# Substitutions in a nanobody designed against a nuclear transport factor 2 family protein

The target was a nuclear transport factor 2 family protein from *Actinokineospora*.

Target sequence: MTEINTLIQRWATAEAAGDLPALQEITTPDFTAVGPVGFVLSRDQWLDRYRTGALRTDSITVDDLAVRDHGDTAVAIGRHTMTLAYQGNPTSGEFRVTHLLHRDGHRWRLAGQHLSQIRVPDRARAAQP

Starting nanobody, numbered sequentially along the chain: QVQLVESGGGLVQAGGSLRLSCTASGRTSGIFSMAWFRQAPGKERDRVSAIYIIWGVTWYHDSVKGRFTISRDNAKNTVYLQMNSLKPEDTAVYYCAAGGNFDSVDEEDYDYWGQGTQVTVSS

Co-folded model of the target and the binder:
Amino acid sequence: MTEINTLIQRWATAEAAGDLPALQEITTPDFTAVGPVGFVLSRDQWLDRYRTGALRTDSITVDDLAVRDHGDTAVAIGRHTMTLAYQGNPTSGEFRVTHLLHRDGHRWRLAGQHLSQIRVPDRARAAQP
Amino acid sequence: QVQLVESGGGLVQAGGSLRLSCTASGRTSGIFSMAWFRQAPGKERDRVSAIYIIWGVTWYHDSVKGRFTISRDNAKNTVYLQMNSLKPEDTAVYYCAAGGNFDSVDEEDYDYWGQGTQVTVSS
Repeated sequence: MTEINTLIQRWATAEAAGDLPALQEITTPDFTAVGPVGFVLSRDQWLDRYRTGALRTDSITVDDLAVRDHGDTAVAIGRHTMTLAYQGNPTSGEFRVTHLLHRDGHRWRLAGQHLSQIRVPDRARAAQP
Repeated sequence: QVQLVESGGGLVQAGGSLRLSCTASGRTSGIFSMAWFRQAPGKERDRVSAIYIIWGVTWYHDSVKGRFTISRDNAKNTVYLQMNSLKPEDTAVYYCAAGGNFDSVDEEDYDYWGQGTQVTVSS
């Protein structure tokens, strides 16, 4: 539990810093990221967003983290608050992020990521002055 | 509020090219996806292409794959649709749309719409 919590925080720090060596160390070679509308990125495609300079992350904070440990696998679900820019466009948002973790002997690494945006439905916003 | 203004439409011969532009202004910081839709006479409005800003992922309708390219100029808050190898069946009014959801797919998922620009492809 504490080791997995530490790994998720390492991930958030590495993402915010664009630290490619750290991101490679803490993910499995077959890591995948699943995003909106079912897009799937391989580890190389996911990292490529930082290699090209297209993605700049200013901060990522993780709270509301729940971890379920099943021995050689684990599931971590947290709320990620992000401030970032893609291709120079600033943006921010809140996301519910699931990380899938695998332990190869004695080391935990991230094997997958799935995110969903936390937002107020548009119809609820339409009534505001 | 977000305002979207399209430009670049016109008349072109089959096999030709056009580049559509859509410039967003206003409170654009909450925009996570942008798309081009088109509506031919007597048909429903269909999504042609989309860009999902955080993921850097693009999507194309099968009828335009390999011919159309969506791109974004971050410095100008502008999305482009490069249309190559145009066919008469590409004739339509093209609309730019934008939404605050990462997962926008259907017409109702997009909060903001441009007024449209006509593209006519002659045989």

All structures and binding outcomes described here were computed rather than measured.

## 1. G30S+S104T

The predicted effect of G30S+S104T on binding was negative. In the starting binder, Gly30 of CDR1 had no persistent partner, and Ser104 of CDR3 only grazed target Val37. The variant could not be placed reliably on the target, which these sparse contacts did not explain. The starting design remained the parent sequence.

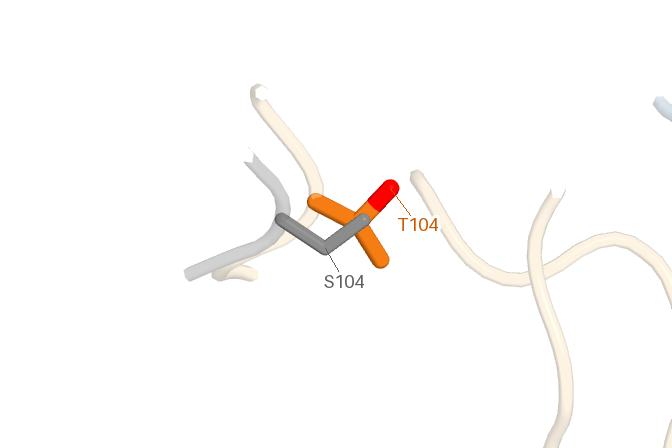
Close-up of S104T, with the old side chain gray and the new one orange; target residues, blue elsewhere, are too distant to be drawn. Throughout, dashed lines are the polar contacts of just the one model drawn; the text counts only contacts that most of the models share.

## 2. S29T+F102R

The binder was changed by S29T+F102R, and predicted binding was impaired. Binder Ser29 had only brushed target Pro90 and Thr91, whereas binder Phe102 had rested against target Pro36, Phe95 and Gln117, with a backbone hydrogen bond to the last. No dependable complex emerged. A charged arginine may have suited this largely apolar patch poorly, although its effect was not isolated.

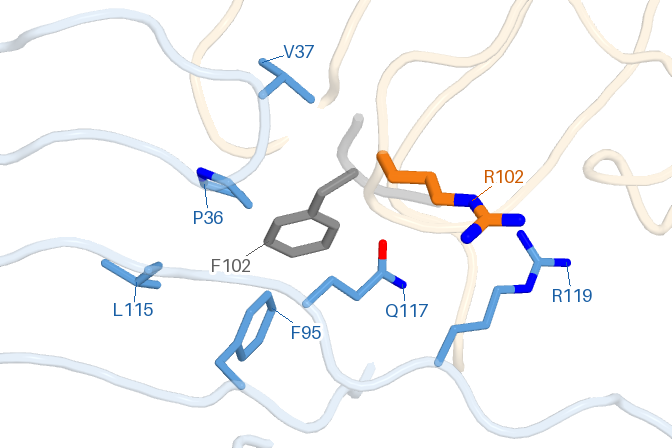
F102R, shown with target Pro36, Phe95, Gln117 and Arg119.

## 3. Y52F+Y112D

Y52F+Y112D made the binder inferior to the parent sequence in modelled binding. Tyr52 in CDR2 had contacted target Val37 and Phe39, while Tyr112 in CDR3 had no regular partner. The variant's position was uncertain, so the loss of a hydroxyl could not be distinguished from the introduction of a charge as the cause.

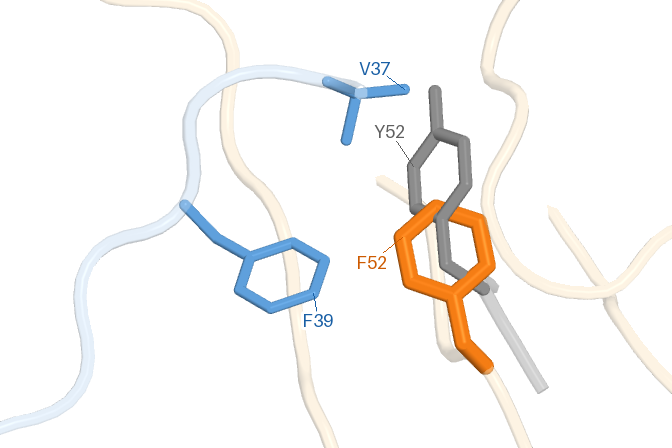
Y52F, shown with target Val37 and Phe39.

## 4. I54E+W55Y

Carrying I54E+W55Y, the binder was predicted to interact more weakly than the parent sequence. In CDR2, Ile54 had touched target Leu84, and Trp55 had covered target Ala33 through Pro36, Leu41 and Leu115. No trustworthy binding mode was found. A carboxylate and a smaller ring plausibly matched this hydrophobic surface less well.

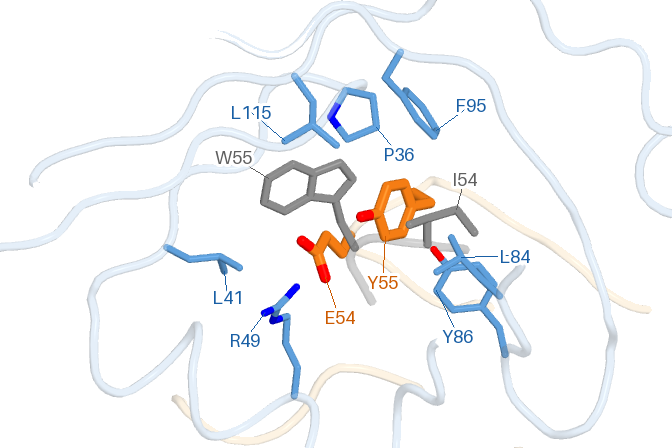
I54E+W55Y, shown with target Pro36, Leu41, Leu84 and Leu115.

## 5. Y52L+I53T

Y52L+I53T was expected to give a looser binder than the parent sequence. Binder Tyr52 had lain against target Val37 and Phe39, and binder Ile53 against target Tyr86. The variant had no well-defined placement, perhaps because CDR2 lost an aromatic ring and some hydrophobic bulk together. The starting design was again retained.

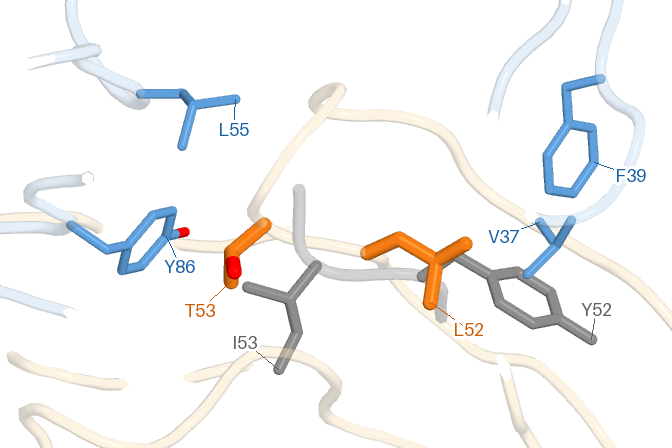
Y52L+I53T, shown with target Val37, Phe39 and Tyr86.

## 6. I53W+G56M

The computed effect of I53W+G56M on binding was positive, and this variant became the parent sequence. Binder Trp53 kept the contact with target Tyr86, now through a broad aromatic side chain. Binder Met56 reached Arg49 in a target helix, where glycine had made no lasting contact. Methionine can lie along the aliphatic part of an arginine, so either substitution might have helped.

The nanobody also shifted on the target. Its Phe32 gained target Tyr86 and Asn89, its Ile54 exchanged target Leu84 for Tyr86, and its Asn101 lost both packing and a hydrogen bond with target Arg119.

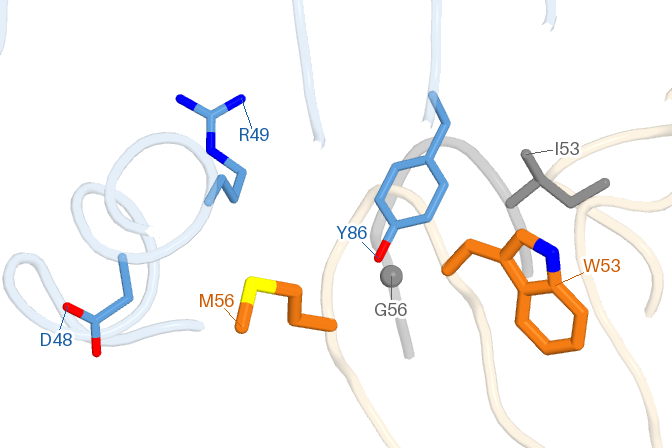
I53W+G56M, shown with target Asp48, Arg49 and Tyr86.

## 7. W55L+D111N

W55L+D111N was introduced next, and severe impairment of predicted binding followed. In the new parent sequence, Trp55 lay against target Pro36 and Phe39, while Asp111 only skimmed target Arg125. The variant could not be positioned with confidence. Leucine's inability to cover the area of an indole ring seemed the likelier cause, though a negative charge was also removed.

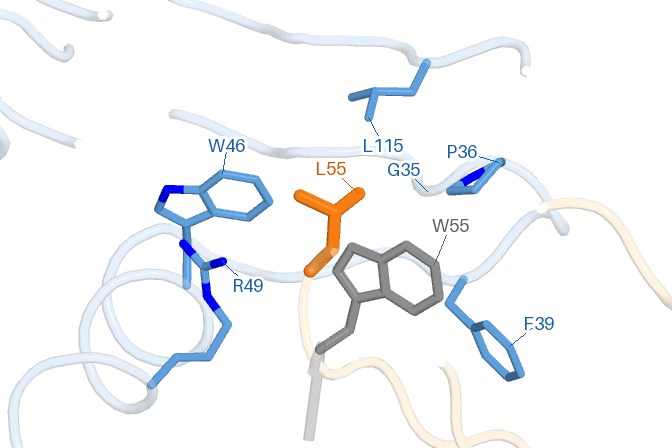
W55L, shown with target Pro36, Phe39 and Trp46.

## 8. F32I+I54G

In predicted binding, F32I+I54G left the binder far inferior to the parent sequence. Phe32 in CDR1 had contacted the target strand residues Tyr86, Asn89 and Thr91, and binder Ile54 had contacted target Leu55 and Tyr86. No reliable complex was obtained. Removing a ring and an entire side chain probably stripped away much of the packing around target Tyr86.

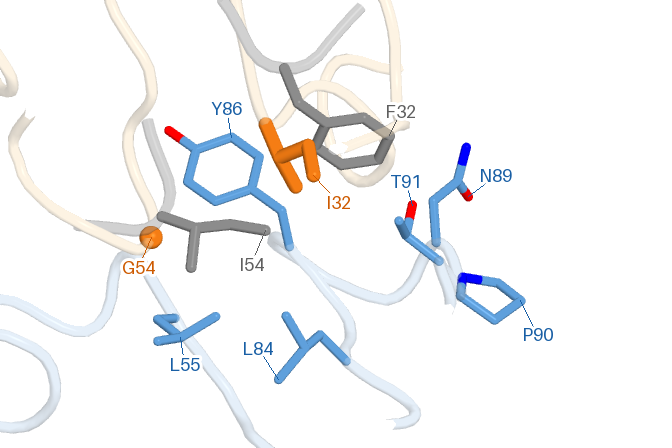
F32I+I54G, shown with target Leu55, Tyr86, Asn89 and Thr91.

## 9. N101Q+F102L

With N101Q+F102L, the binder formed a much stronger modelled interaction than the parent sequence, and both substitutions were carried forward. Binder Asn101 had lacked a stable partner, whereas Gln101, one methylene longer, hydrogen-bonded to target Arg119 and Arg125 and lay against the latter. Binder Phe102 had pressed on target Leu84, Thr91 through Gly93 and Phe95; Leu102 made only light contacts in that region.

Elsewhere, binder Ile54 gained a backbone hydrogen bond to target Arg49 and traded target Tyr86 for Thr91, while binder Trp55 reached target Trp46. Binder Asp103 lost its hydrogen bond to target Gln117, and binder Val105 eased away from target Val37. The longer amide may have supplied reach while the smaller leucine let CDR2 settle, but neither was tested alone.

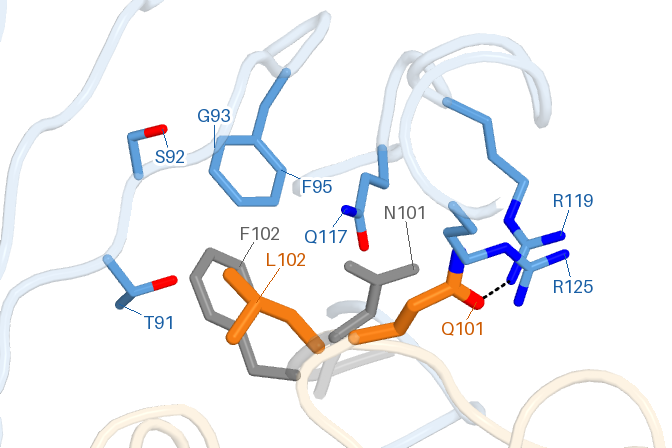
N101Q+F102L, shown with target Thr91, Phe95, Arg119 and Arg125.

## 10. M56F+D103N

M56F+D103N had a negative effect on computed binding. Binder Phe56 kept methionine's contact with target Arg49 and added target Leu55 and Tyr86. Binder Asn103 touched target Pro36 and hydrogen-bonded to target Gln117, but lacked the salt bridge that aspartate had made with target Arg119. Losing that charge pair may have outweighed the added contacts.

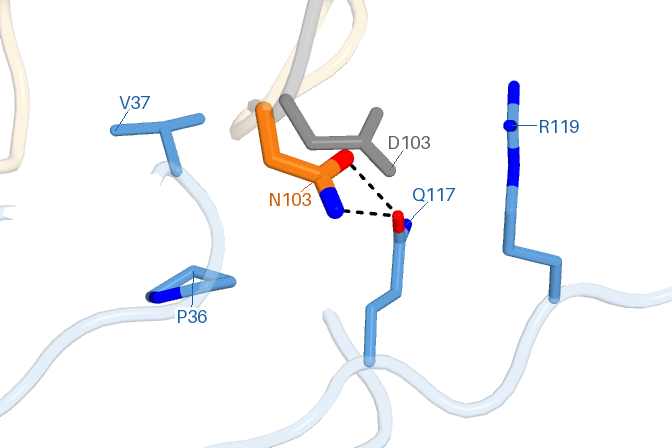
D103N, shown with target Pro36, Gln117 and Arg119.

## 11. L102I+V105L

When the binder was changed by L102I+V105L, predicted binding declined. Both CDR3 positions went from glancing to firm contact, Ile102 with target Thr91 and Phe95, and Leu105 with target Val37. However, the backbone hydrogen bond between binder Ile54 and target Arg49 disappeared, suggesting that closer packing by CDR3 came at the expense of CDR2.

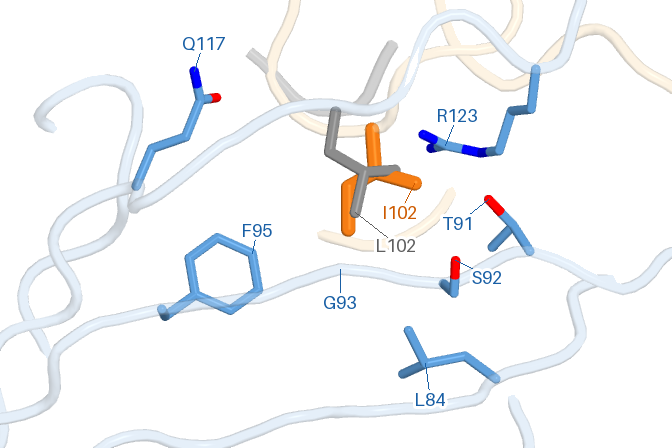
L102I, shown with target Leu84, Thr91 and Phe95.

## 12. Y52S+L102I

Y52S+L102I made the binder markedly inferior to the parent sequence in expected affinity. Binder Tyr52 had rested on target Val37, and binder Leu102 had lightly touched the surface around target Phe95. The variant could not be placed reliably. Because the preceding variant had kept a defined position with Ile102, shortening residue 52 to serine was the more probable source of the additional loss.

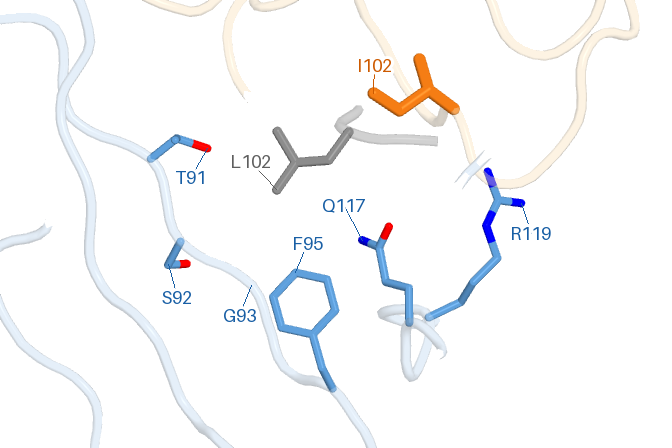
L102I, with the variant laid onto the parent's pose, beside target Thr91, Phe95 and Gln117.

## 13. W55T+D109W

Carrying W55T+D109W, the binder had a far weaker predicted interaction than the parent sequence. Binder Trp55 had nestled among target Pro36, Phe39, Trp46, Phe95 and Leu115, and Asp109 in CDR3 had formed a salt bridge with target Arg119. The variant's binding mode was unresolved. Threonine was presumably too small for this hydrophobic cluster, and tryptophan could not replace the charge pair.

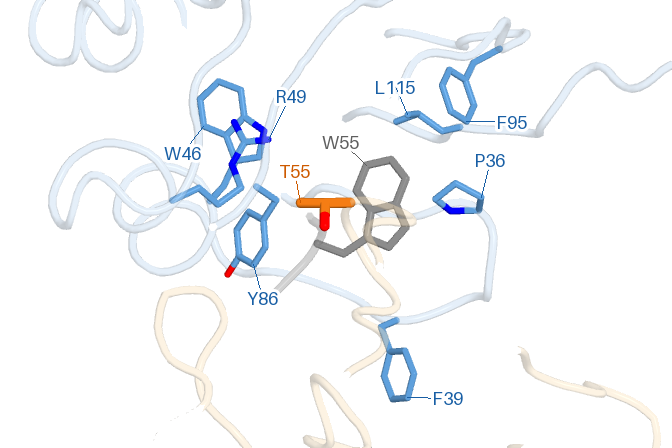
W55T, shown with target Pro36, Phe39, Trp46, Phe95 and Leu115.

## 14. S29N+W55F

S29N+W55F was predicted to give a much looser binder than the parent sequence. Binder Ser29 had contacted target Asn89, and binder Trp55 had occupied the same hydrophobic cluster. No convincing placement was found. Aromatic character alone may have been insufficient without the full indole, although the CDR1 substitution could also have contributed.

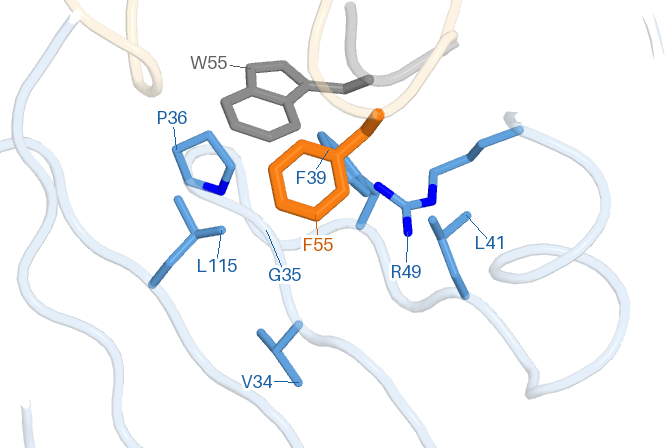
W55F, shown with target Pro36, Phe39, Leu41 and Leu115.

## 15. L102Q+D103T

The modelled effect of L102Q+D103T on binding was strongly negative. Binder Gln102 lost leucine's light contacts. Binder Thr103 touched target Pro36 and Val37 and hydrogen-bonded to target Gln117, but gave up the salt bridge to target Arg119.

Although binder Val105 regained target Val37, CDR2 lost the links from its Ile54 to target Arg49 and Thr91 and from its Trp55 to target Trp46. The new contacts apparently could not offset the lost charge and the loosened CDR2.

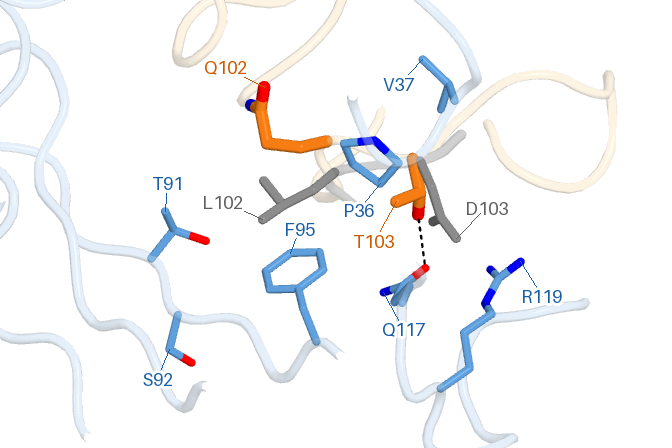
L102Q+D103T, shown with target Pro36, Val37, Gln117 and Arg119.

## The final design and what the target favored

The best design was variant 9, which carried I53W+G56M+N101Q+F102L. It was predicted to bind far better than the starting nanobody, with moderate confidence in the modelled interface.

Final sequence: QVQLVESGGGLVQAGGSLRLSCTASGRTSGIFSMAWFRQAPGKERDRVSAIYWIWMVTWYHDSVKGRFTISRDNAKNTVYLQMNSLKPEDTAVYYCAAGGQLDSVDEEDYDYWGQGTQVTVSS

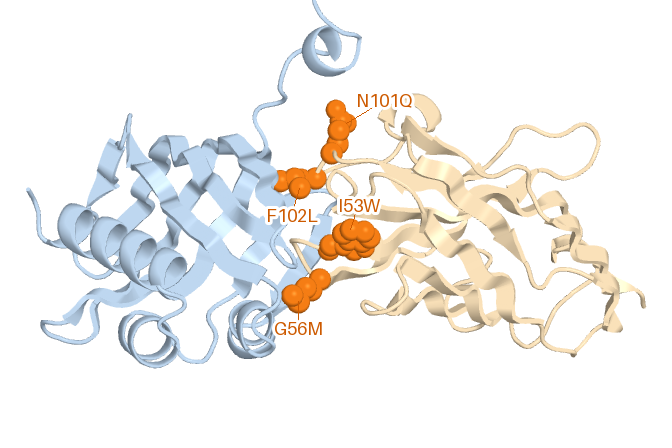
The final complex, with the target pale blue, the binder pale orange and the side chains that differ from the start as orange spheres.

The predictions favored a binder with large hydrophobic side chains in CDR1 and CDR2. Its Trp55 occupied the cluster around target Phe39 and Trp46, its Phe32 and Trp53 met target Tyr86, and its Tyr52 covered target Val37. Binder Ile54 and Met56 engaged target Arg49 through a backbone hydrogen bond and packing, respectively. In CDR3, they favored polar and acidic partners for the target's arginines: binder Gln101 for target Arg119 and Arg125, and binder Asp103 and Asp109 for target Arg119. A lightly contacting leucine was sufficient at binder position 102.

The predictions disfavored variants that shrank binder Trp55, replaced Tyr52 or Phe32, neutralized those aspartates, or put a polar or charged side chain at position 54 or 102. Because substitutions came in pairs, these individual preferences remained inferences. Additional local packing brought no predicted benefit when a salt bridge to target Arg119 or the backbone hydrogen bond to target Arg49 was lost with it.